# Designing a minibinder for a Dendrobium Fe2OG dioxygenase domain-containing protein

The target was an Fe2OG dioxygenase domain-containing protein from Dendrobium.

Target sequence: MISKSLGLEFEKLYDIFKGGIQYFRFNYYPPCPSPEKVFGLCPHSDPVGLTILLQVNDLQGLQIRRKGRWLPVEVIPGAFIVNIGDIIEILCNGKYKSIVHRAVVNNEKERLSVAGFHSLNIGDLVGPIAEIVKGDELLYKSLQFEEYFKQVLASKLEGKTIIDHMKLDK

Starting binder sequence: MRFVIDNGKFLIIIDIHPYPDRDDDDDDDDDDDRDRDGDRVIQIDVFPVNPRLRRIIREVERALQ

Backbone model:
Amino acid sequence: MISKSLGLEFEKLYDIFKGGIQYFRFNYYPPCPSPEKVFGLCPHSDPVGLTILLQVNDLQGLQIRRKGRWLPVEVIPGAFIVNIGDIIEILCNGKYKSIVHRAVVNNEKERLSVAGFHSLNIGDLVGPIAEIVKGDELLYKSLQFEEYFKQVLASKLEGKTIIDHMKLDK
Amino acid sequence: MRFVIDNGKFLIIIDIHPYPDRDDDDDDDDDDDRDRDGDRVIQIDVFPVNPRLRRIIREVERALQ
């Protein structure tokens, strides 16, 4: 998902993350002789609230999963890509789903990217917001952010593994 | 291979690893059967210093070793 308009709900959600923990990841993907045999980064969703990604050089490698297909995200020099992460899916009780994406590589050139991760704060609760649930069936657990973040740091980024543990049994 | 650097203003985690294989979903062979191409991904995570965040990160990193 390159862009998604959420209107007033997104503005409220963004305000939640504005004061939260922010950290950065620099990714270097060297040329690979057999790019068809590997991923640069396995398919996964981000376990944060929002990811803001800069594709540093002009080499395409980011793909998103939509309706059973992998779609390349076009490189626009200087543009940022905004991905919705797992925390937003949880806060919204599944109204918006986190985006599954992957990185691919090529055999000729390296690729560089910088991700800014925007999360909640220590002391916050990761769980559905009552005003959004409004009597609907509760679909996710609630967990203190510190405990959630420990799970994130200890886990491999693979599929939707972390958020699946947050789902209520049905 | 992971390295943790704490310079007083940032906590930095450097991770250097081979590219993950596609289609290797049922094989737990430990290392010598992997189709390695030699080059490695470098990921550098940069956290601004926060005493509670530093403690959490170090606890997790210690447990993973």
């Amino acid at each position: 998902m390159i862009s998604k308009s959420l209107g007033l709900e997104f503005e409220k959600l963004y305000d939640i993350f504005k004061g939260g923990i922010q950290y950065f990841r620099f990714n270097y993907y060297p040329p690979c002789p057999s790019p068809e045999k590997v991923f640069g980064l396995c398919p996964h969703s981000d376990p944060v609230g929002l990811t803001i990604l800069l594709q540093v050089n002009d080499l395409q490698g980011l793909q998103i999963r939509r309706k059973g297909r992998w779609l390349p995200v076009e490189v626009i020099p200087g543009a940022f890509i905004v991905n919705i992460g797992d925390i937003i899916e949880i806060l919204c009780n599944g109204k918006y789903k986190s985006i599954v994406h992957r990185a691919v590589v090529n055999n000729e050139k390296e690729r560089l990217s910088v991700a800014g991760f925007h999360s909640l704060n220590i002391g916050d609760l990761v769980g559905p917001i009552a005003e959004i649930v409004k009597g609907d069936e509760l679909l996710y657990k609630s967990l203190q952010f510190e405990e959630y973040f420990k799970q994130v740091l200890a886990s491999k980024l693979e599929g939707k593994t972390i958020i699946d543990h947050m789902k209520l049994d049905k | 291979m992971r390295f943790v650097i704490d310079n007083g203003k940032f906590l930095i985690i450097i991770d250097i690893h081979p590219y993950p294989d596609r289609d290797d979903d049922d094989d737990d062979d430990d290392d010598d059967d992997r189709d390695r191409d030699g080059d490695r991904v470098i990921q550098i995570d940069v956290f601004p210093v926060n005493p509670r965040l530093r403690r959490i990160i170090r606890e997790v990193e210690r447990a993973l070793q």

None of these binders was made or assayed, and every structure and binding effect described here is a prediction.

## The third strand and the loop before it

Trial 1 asked what would happen should p.Phe47Lys and p.Arg52Tyr be adopted, and the target was predicted to be held more weakly than by the starting design. In the binder's third strand, Lys47 still met target Tyr23, and in its second helix, Tyr52 still met target Ile122. Lysine may have been a poorer partner for the tyrosine ring than phenylalanine, but the contacts did not explain the decline.

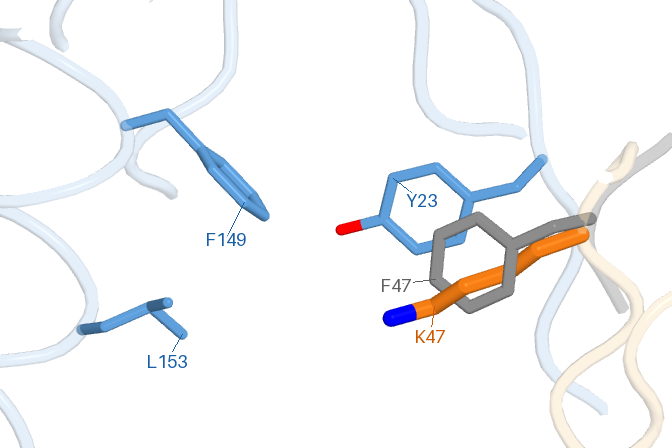
Binder p.Phe47Lys near target Tyr23, Phe149 and Leu153, with the old side chain gray, the new one orange and target residues blue. Only one of the repeated predictions is pictured each time, with dashes for its possible hydrogen bonds; some don't hold up in repeat predictions, and the text doesn't count them.

As a result of p.Asp39Pro in trial 2, predicted affinity increased. The binder's loop aspartate had touched only target Pro30, whereas proline also reached Cys32 and Pro33. A nonpolar ring probably suited this proline-rich surface better than a carboxylate, and may also have stiffened the binder's loop. The variant became the current lead.

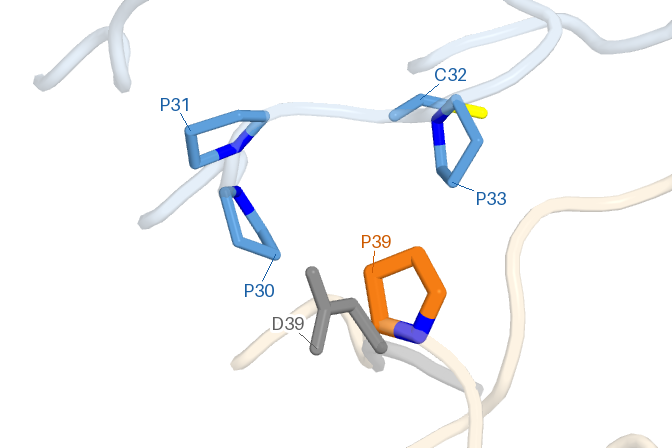
Binder p.Asp39Pro beside target Pro30, Pro31, Cys32 and Pro33.

When p.Tyr19His and p.Leu64Ile were introduced in trial 3, the modelled complex was about as tight as the current lead's. Binder Tyr19 had nestled among target Tyr29, Pro30, Cys32, Val38, Gly40 and Val105, with a hydrogen bond to the Pro30 backbone. Histidine lost Tyr29 and Gly40 but kept that bond, which may explain the tolerance. At the end of the binder's helix, Ile64 still touched target Ala154. Neither substitution was kept.

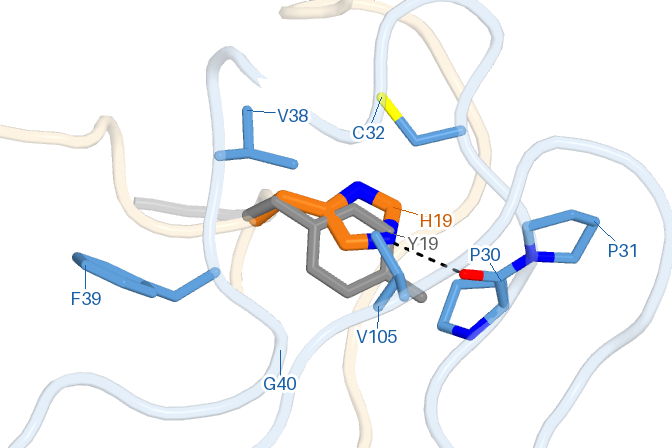
Binder p.Tyr19His among target Pro30, Cys32, Val38 and Val105.

Trial 4 combined p.Asp24Arg and p.Asp30Arg, and in silico the variant's affinity was on par with the current lead's. Neither binder loop position made lasting contact with the target before or after, so the reversed charges apparently had nothing to act on. The lead was unchanged.

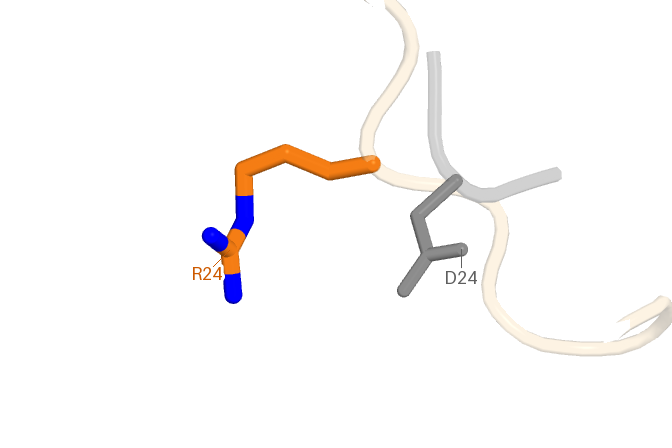
Binder p.Asp24Arg, with no target residue near enough to draw.

For p.Tyr19Ile, p.Gln43Leu and p.Pro48Val in trial 5, the predicted binding verdict was strongly unfavorable. The variant could not be placed reliably on the target. Isoleucine could not supply the side-chain hydrogen bond that binder Tyr19 had made to target Pro30, nor leucine the one from binder Gln43 to target Asn27. Binder Pro48 had only grazed target Gln22 and Tyr23. The polar groups were plausible losses, but no substitution was tested alone.

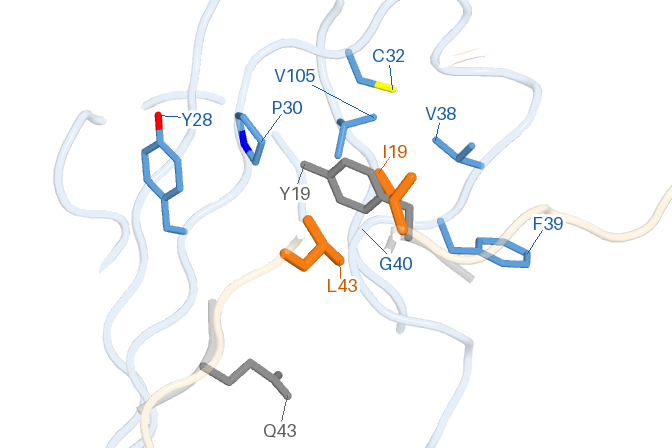
Binder p.Tyr19Ile and p.Gln43Leu near target Tyr28, Pro30, Cys32, Val38 and Val105.

## The second helix and the neighboring strand

Were p.Arg55Lys adopted, as in trial 6, the target was expected to be held about equally tightly. The binder's helical arginine had merely brushed target Glu146, and lysine had no persistent partner. So marginal a contact evidently mattered little, and the current lead stayed.

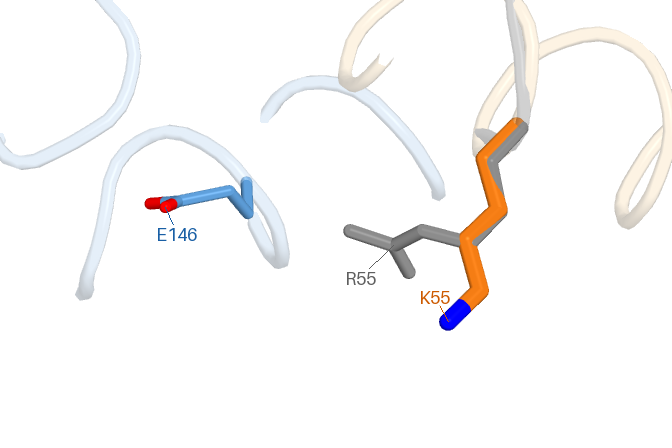
Binder p.Arg55Lys near target Glu146.

Trial 7 made p.Phe47Arg, p.Leu53Met and p.Ile57Arg, and as a result computed affinity roughly held. Binder Arg47 kept target Tyr23 but lost Phe149, which the phenylalanine touched in the current lead, and it brought a like charge close to target Arg25. The flexible Met53 added target Ile122 and Phe145 to leucine's partners, Ile21 and Phe149, while Arg57 still lay against target Leu153. Gains and losses may have cancelled, and nothing was carried forward.

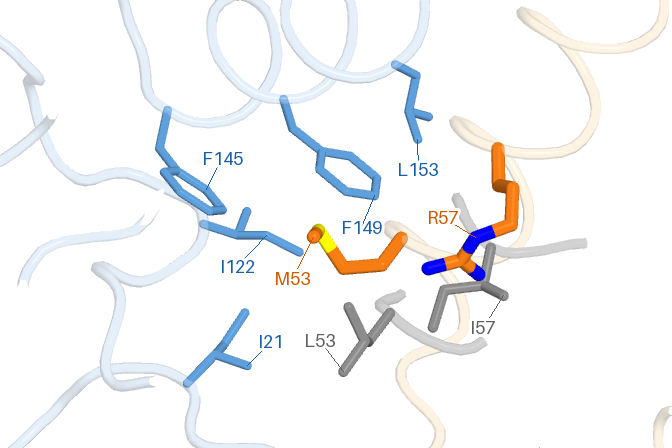
Binder p.Leu53Met and p.Ile57Arg facing target Ile21, Ile122, Phe145, Phe149 and Leu153.

When trial 8 introduced p.Ile44Val and p.Leu64Ile, the predicted complex was little different. Binder Val44 preserved the backbone hydrogen bond with target Phe26 and rested against that residue, as befits another β-branched, strand-favoring side chain. Binder position 64 traded target Ala154 for Leu157. These conservative substitutions were not retained.

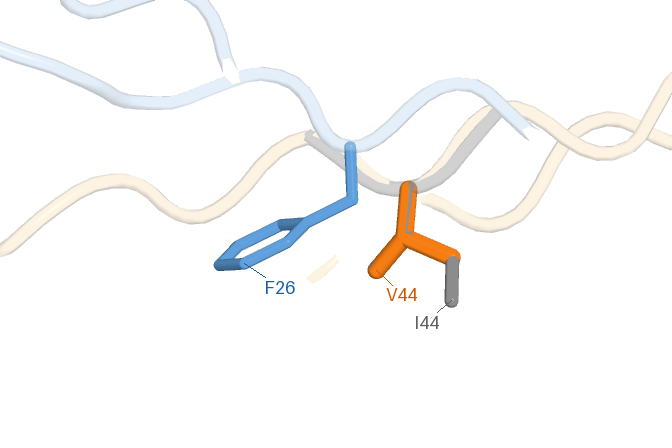
Binder p.Ile44Val against target Phe26.

Trial 9 brought together p.Tyr19Lys, p.Asp23Gln and p.Phe47Val, and in silico affinity declined sharply relative to the current lead. Binder Lys19 kept none of the tyrosine's contacts, and neighboring Pro20 lost its backbone hydrogen bond with target Phe39. Binder Val47 touched target Tyr23 but no longer Phe149, while position 23 remained free of the target. A charged side chain at the largely nonpolar site around position 19 probably loosened the loop, although valine may have contributed.

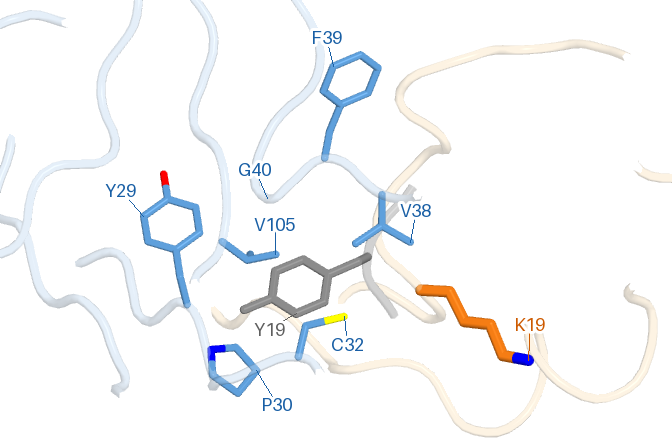
Binder p.Tyr19Lys near target Tyr29, Pro30, Cys32, Val38 and Val105.

With p.Phe47Lys, p.Pro48Trp and p.Leu64Phe in trial 10, the computed verdict on binding was unfavorable. Binder Trp48 reached target Phe24 and Phe64 added target Leu157, but Lys47 lost target Phe149, and the salt bridge from binder Glu59 to target Lys150 disappeared. The added aromatic contacts did not make a better design. Lys47, shared with trial 1, was a suspect but was never isolated.

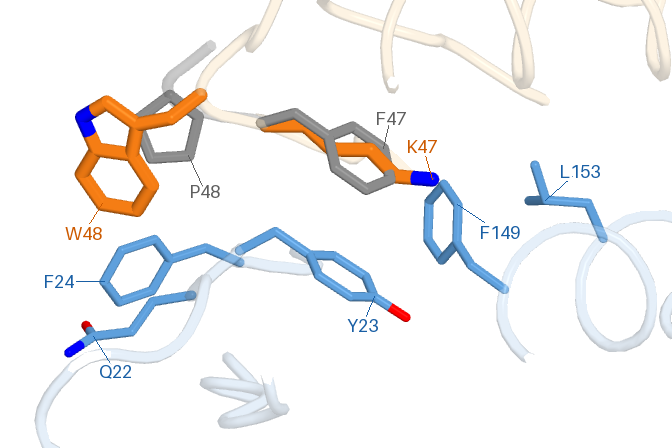
Binder p.Phe47Lys and p.Pro48Trp near target Tyr23, Phe24, Phe149 and Leu153.

## The paired strands and the flanking contacts

If p.Ile44Lys and p.Phe47Leu were adopted, as in trial 11, the target was predicted to be held far more weakly. No dependable bound arrangement emerged. Binder Ile44 had paired with target Phe26 through the backbone, and valine had been tolerated there. Lysine plausibly disturbed the pairing by putting a charge beside an aromatic surface, though the lost ring at binder position 47 could also have mattered.

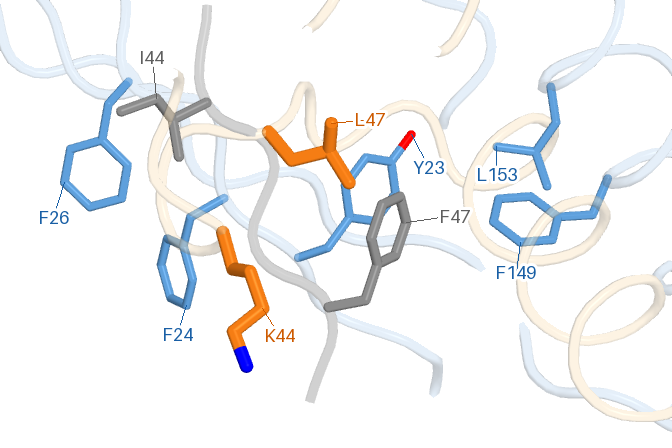
Binder p.Ile44Lys and p.Phe47Leu, overlaid on the current lead's pose, near target Tyr23, Phe24, Phe26 and Phe149.

As a result of p.Asp45Gly, p.Val46Ile and p.Arg55Phe in trial 12, predicted affinity decreased greatly. Binder Gly45 gave up the aspartate's salt bridge with target Arg25. Ile46 kept valine's backbone bond to target Phe24 and its contact with Phe26, while Phe55 found no stable partner. The binder's helix also shed several contacts. Glycine seemed the likeliest cause, since it both removes a side chain and tends to destabilize strands.

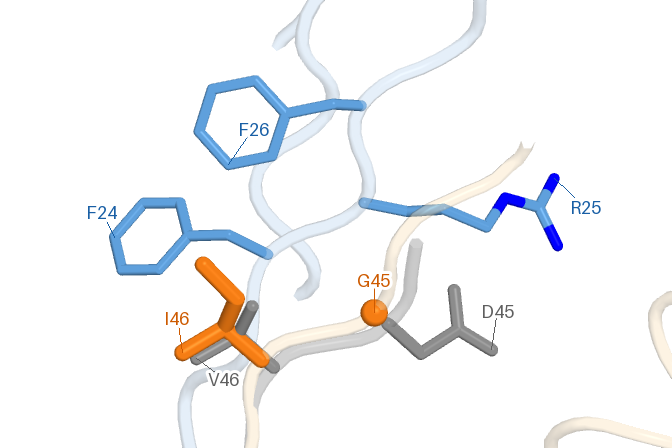
Binder p.Asp45Gly and p.Val46Ile opposite target Phe24, Arg25 and Phe26.

When p.Tyr19His, p.Phe47Pro and p.Ile56Phe were introduced in trial 13, the complex was predicted to be much weaker, and its geometry was uncertain. His19 had been tolerated in trial 3, which directed suspicion to the other substitutions. Proline lacks a backbone NH and could have distorted the binder's strand. Phenylalanine might have crowded the space that binder Ile56 had filled among target Ile122, Glu146 and Lys150.

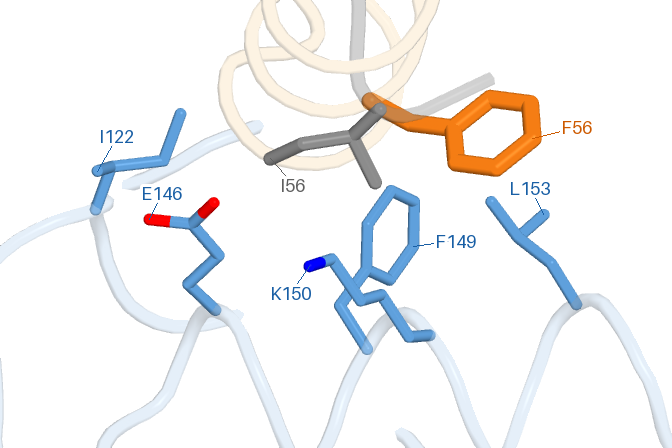
Binder p.Ile56Phe, overlaid on the current lead's pose, among target Ile122, Glu146, Phe149 and Lys150.

Trial 14 tested p.Pro39Trp, and the variant's in silico affinity fell below the current lead's. The binder's tryptophan touched target Cys32 and Pro33 but lost Pro30. Since proline had outperformed both aspartate and tryptophan, its compact shape or backbone restraint seemed more important than nonpolar bulk.

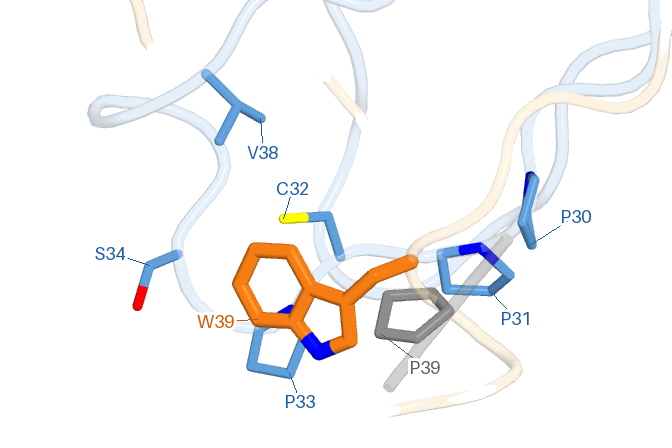
Binder p.Pro39Trp beside target Pro30, Pro31, Cys32 and Pro33.

For trial 15, with p.Tyr19Gln, p.Arg22Lys and p.Arg55Lys, the predicted binding verdict was neutral. Binder Gln19 touched much less of the target but, like histidine, kept the hydrogen bond to Pro30. Binder Lys22 still ran along target Glu36 to Phe39, losing a hydrogen bond to Val38 but also arginine's close approach to the like-charged Arg102. Lys55 again made no lasting contact. The lead did not change.

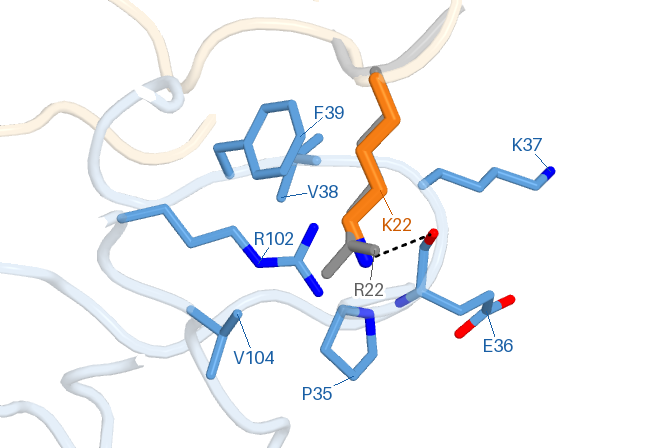
Binder p.Arg22Lys alongside target Glu36, Lys37, Val38, Phe39 and Arg102.

Should p.Asp45Thr and p.Leu53Glu be adopted, as in trial 16, the target was expected to be held more tightly. Binder Thr45 replaced the salt bridge to target Arg25 with a hydrogen bond and also touched target Tyr23. Threonine favors strands, which may have helped. Binder Glu53 kept target Ile21 and exchanged Phe149 for Ile122, contacts that offered no clear reason to prefer a charge there. The pair was carried forward into the current lead, with the credit undivided.

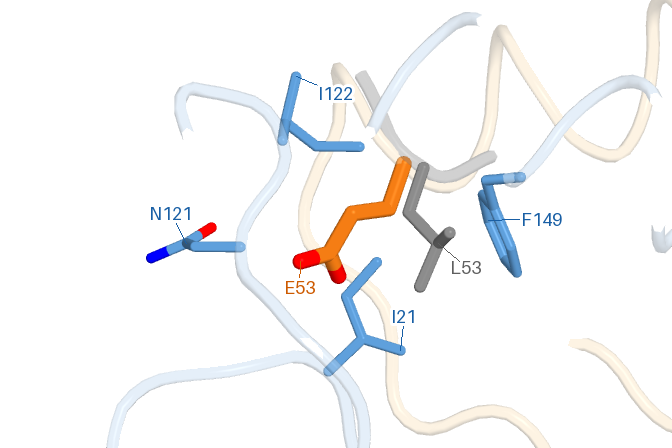
Binder p.Leu53Glu near target Ile21, Asn121, Ile122 and Phe149.

## The start of the third strand and the outlying positions

Trial 17 made p.Asn7Leu, p.Phe10Thr and p.Val41Leu, and as a result modelled affinity increased. Binder positions 7 and 10 had no sustained target contact before or after. The longer leucine at binder position 41 kept target Tyr29 and reached the target's own Leu41, and binder Tyr19 gained target Phe39. Fuller nonpolar contact was a reasonable explanation, though the other substitutions could have acted through the binder's fold. All three entered the current lead.

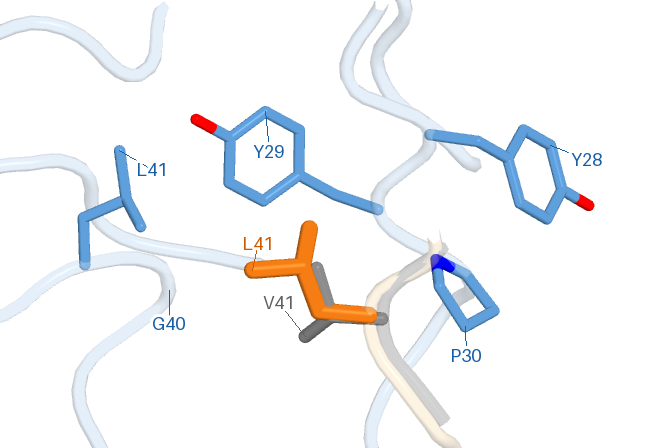
Binder p.Val41Leu near target Tyr28, Tyr29, Pro30 and Leu41.

When p.Asp25Pro, p.Arg40Lys and p.Glu61Gln were introduced in trial 18, the computed complex was about as tight as before. Binder position 25 stayed clear of the target, Lys40 skimmed target Tyr28 and Pro30 as arginine had, and Gln61 came only faintly into contact with target Leu153. These peripheral substitutions were not kept.

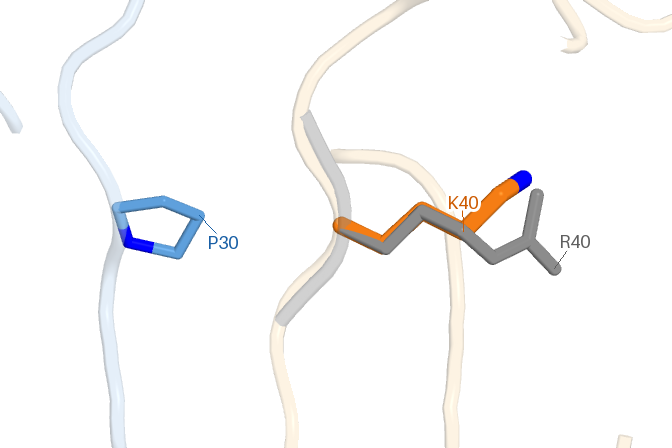
Binder p.Arg40Lys near target Pro30.

Trial 19 combined p.Phe3Tyr with p.Asp25Pro and p.Arg40Lys, and in silico affinity was comparable to the current lead's. Binder position 3, in the first strand, did not engage the target with either ring, and positions 25 and 40 behaved as in trial 18. The lead stood.

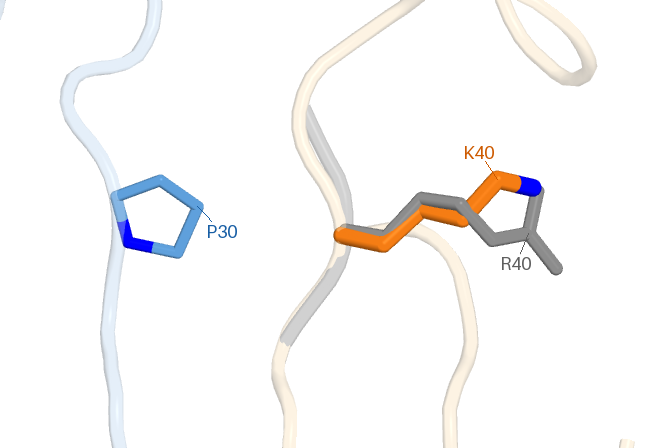
Binder p.Arg40Lys beside target Pro30.

## What the target wanted from a binder

The best design came from trial 17 and carried p.Asn7Leu, p.Phe10Thr, p.Asp39Pro, p.Val41Leu, p.Asp45Thr and p.Leu53Glu. It was predicted to bind far better than the starting design, with a confidently modelled interface.

Final binder sequence: MRFVIDLGKTLIIIDIHPYPDRDDDDDDDDDDDRDRDGPRLIQITVFPVNPRERRIIREVERALQ

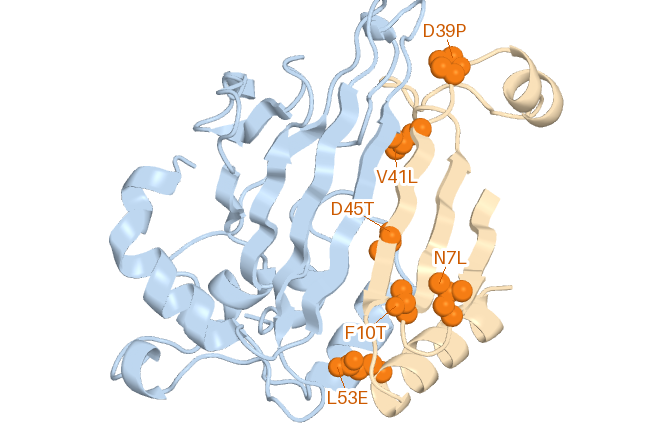
The final complex, with the target pale blue, the binder pale orange and side chains that differ from the start as orange spheres.

The predictions favored an intact binder strand, with Ile42, Ile44 and Val46 pairing through the backbone with target Tyr28, Phe26 and Phe24. Along it, they favored leucine at position 41, isoleucine or valine at 44, and the polar Gln43 and Thr45 facing target Asn27 and Arg25. Phenylalanine remained the best-supported choice at 47.

In the binder's loop, they favored a side chain at 19 able to hydrogen-bond to the target's Pro30 backbone, with tyrosine making the broadest contact and histidine or glutamine tolerated. Pro20 and a long basic residue at 22 held target Glu36 to Phe39. Proline at 39 had the clearest evidence, because it was tested alone. In the binder's helix, Ile56, Ile57 and Val60 provided a nonpolar face for the target's helix around Phe149 to Ala154, while position 53 accepted leucine, methionine or glutamate.

The predictions argued against tryptophan at binder position 39. Less certainly, because these came in combinations, they argued against isoleucine or lysine at 19, lysine at 44 or 47, glycine at 45, proline at 47 and phenylalanine at 56. Substitutions at the outlying positions 3, 24, 25, 30, 40 and 61, like lysine at 55, offered no clear predicted gain.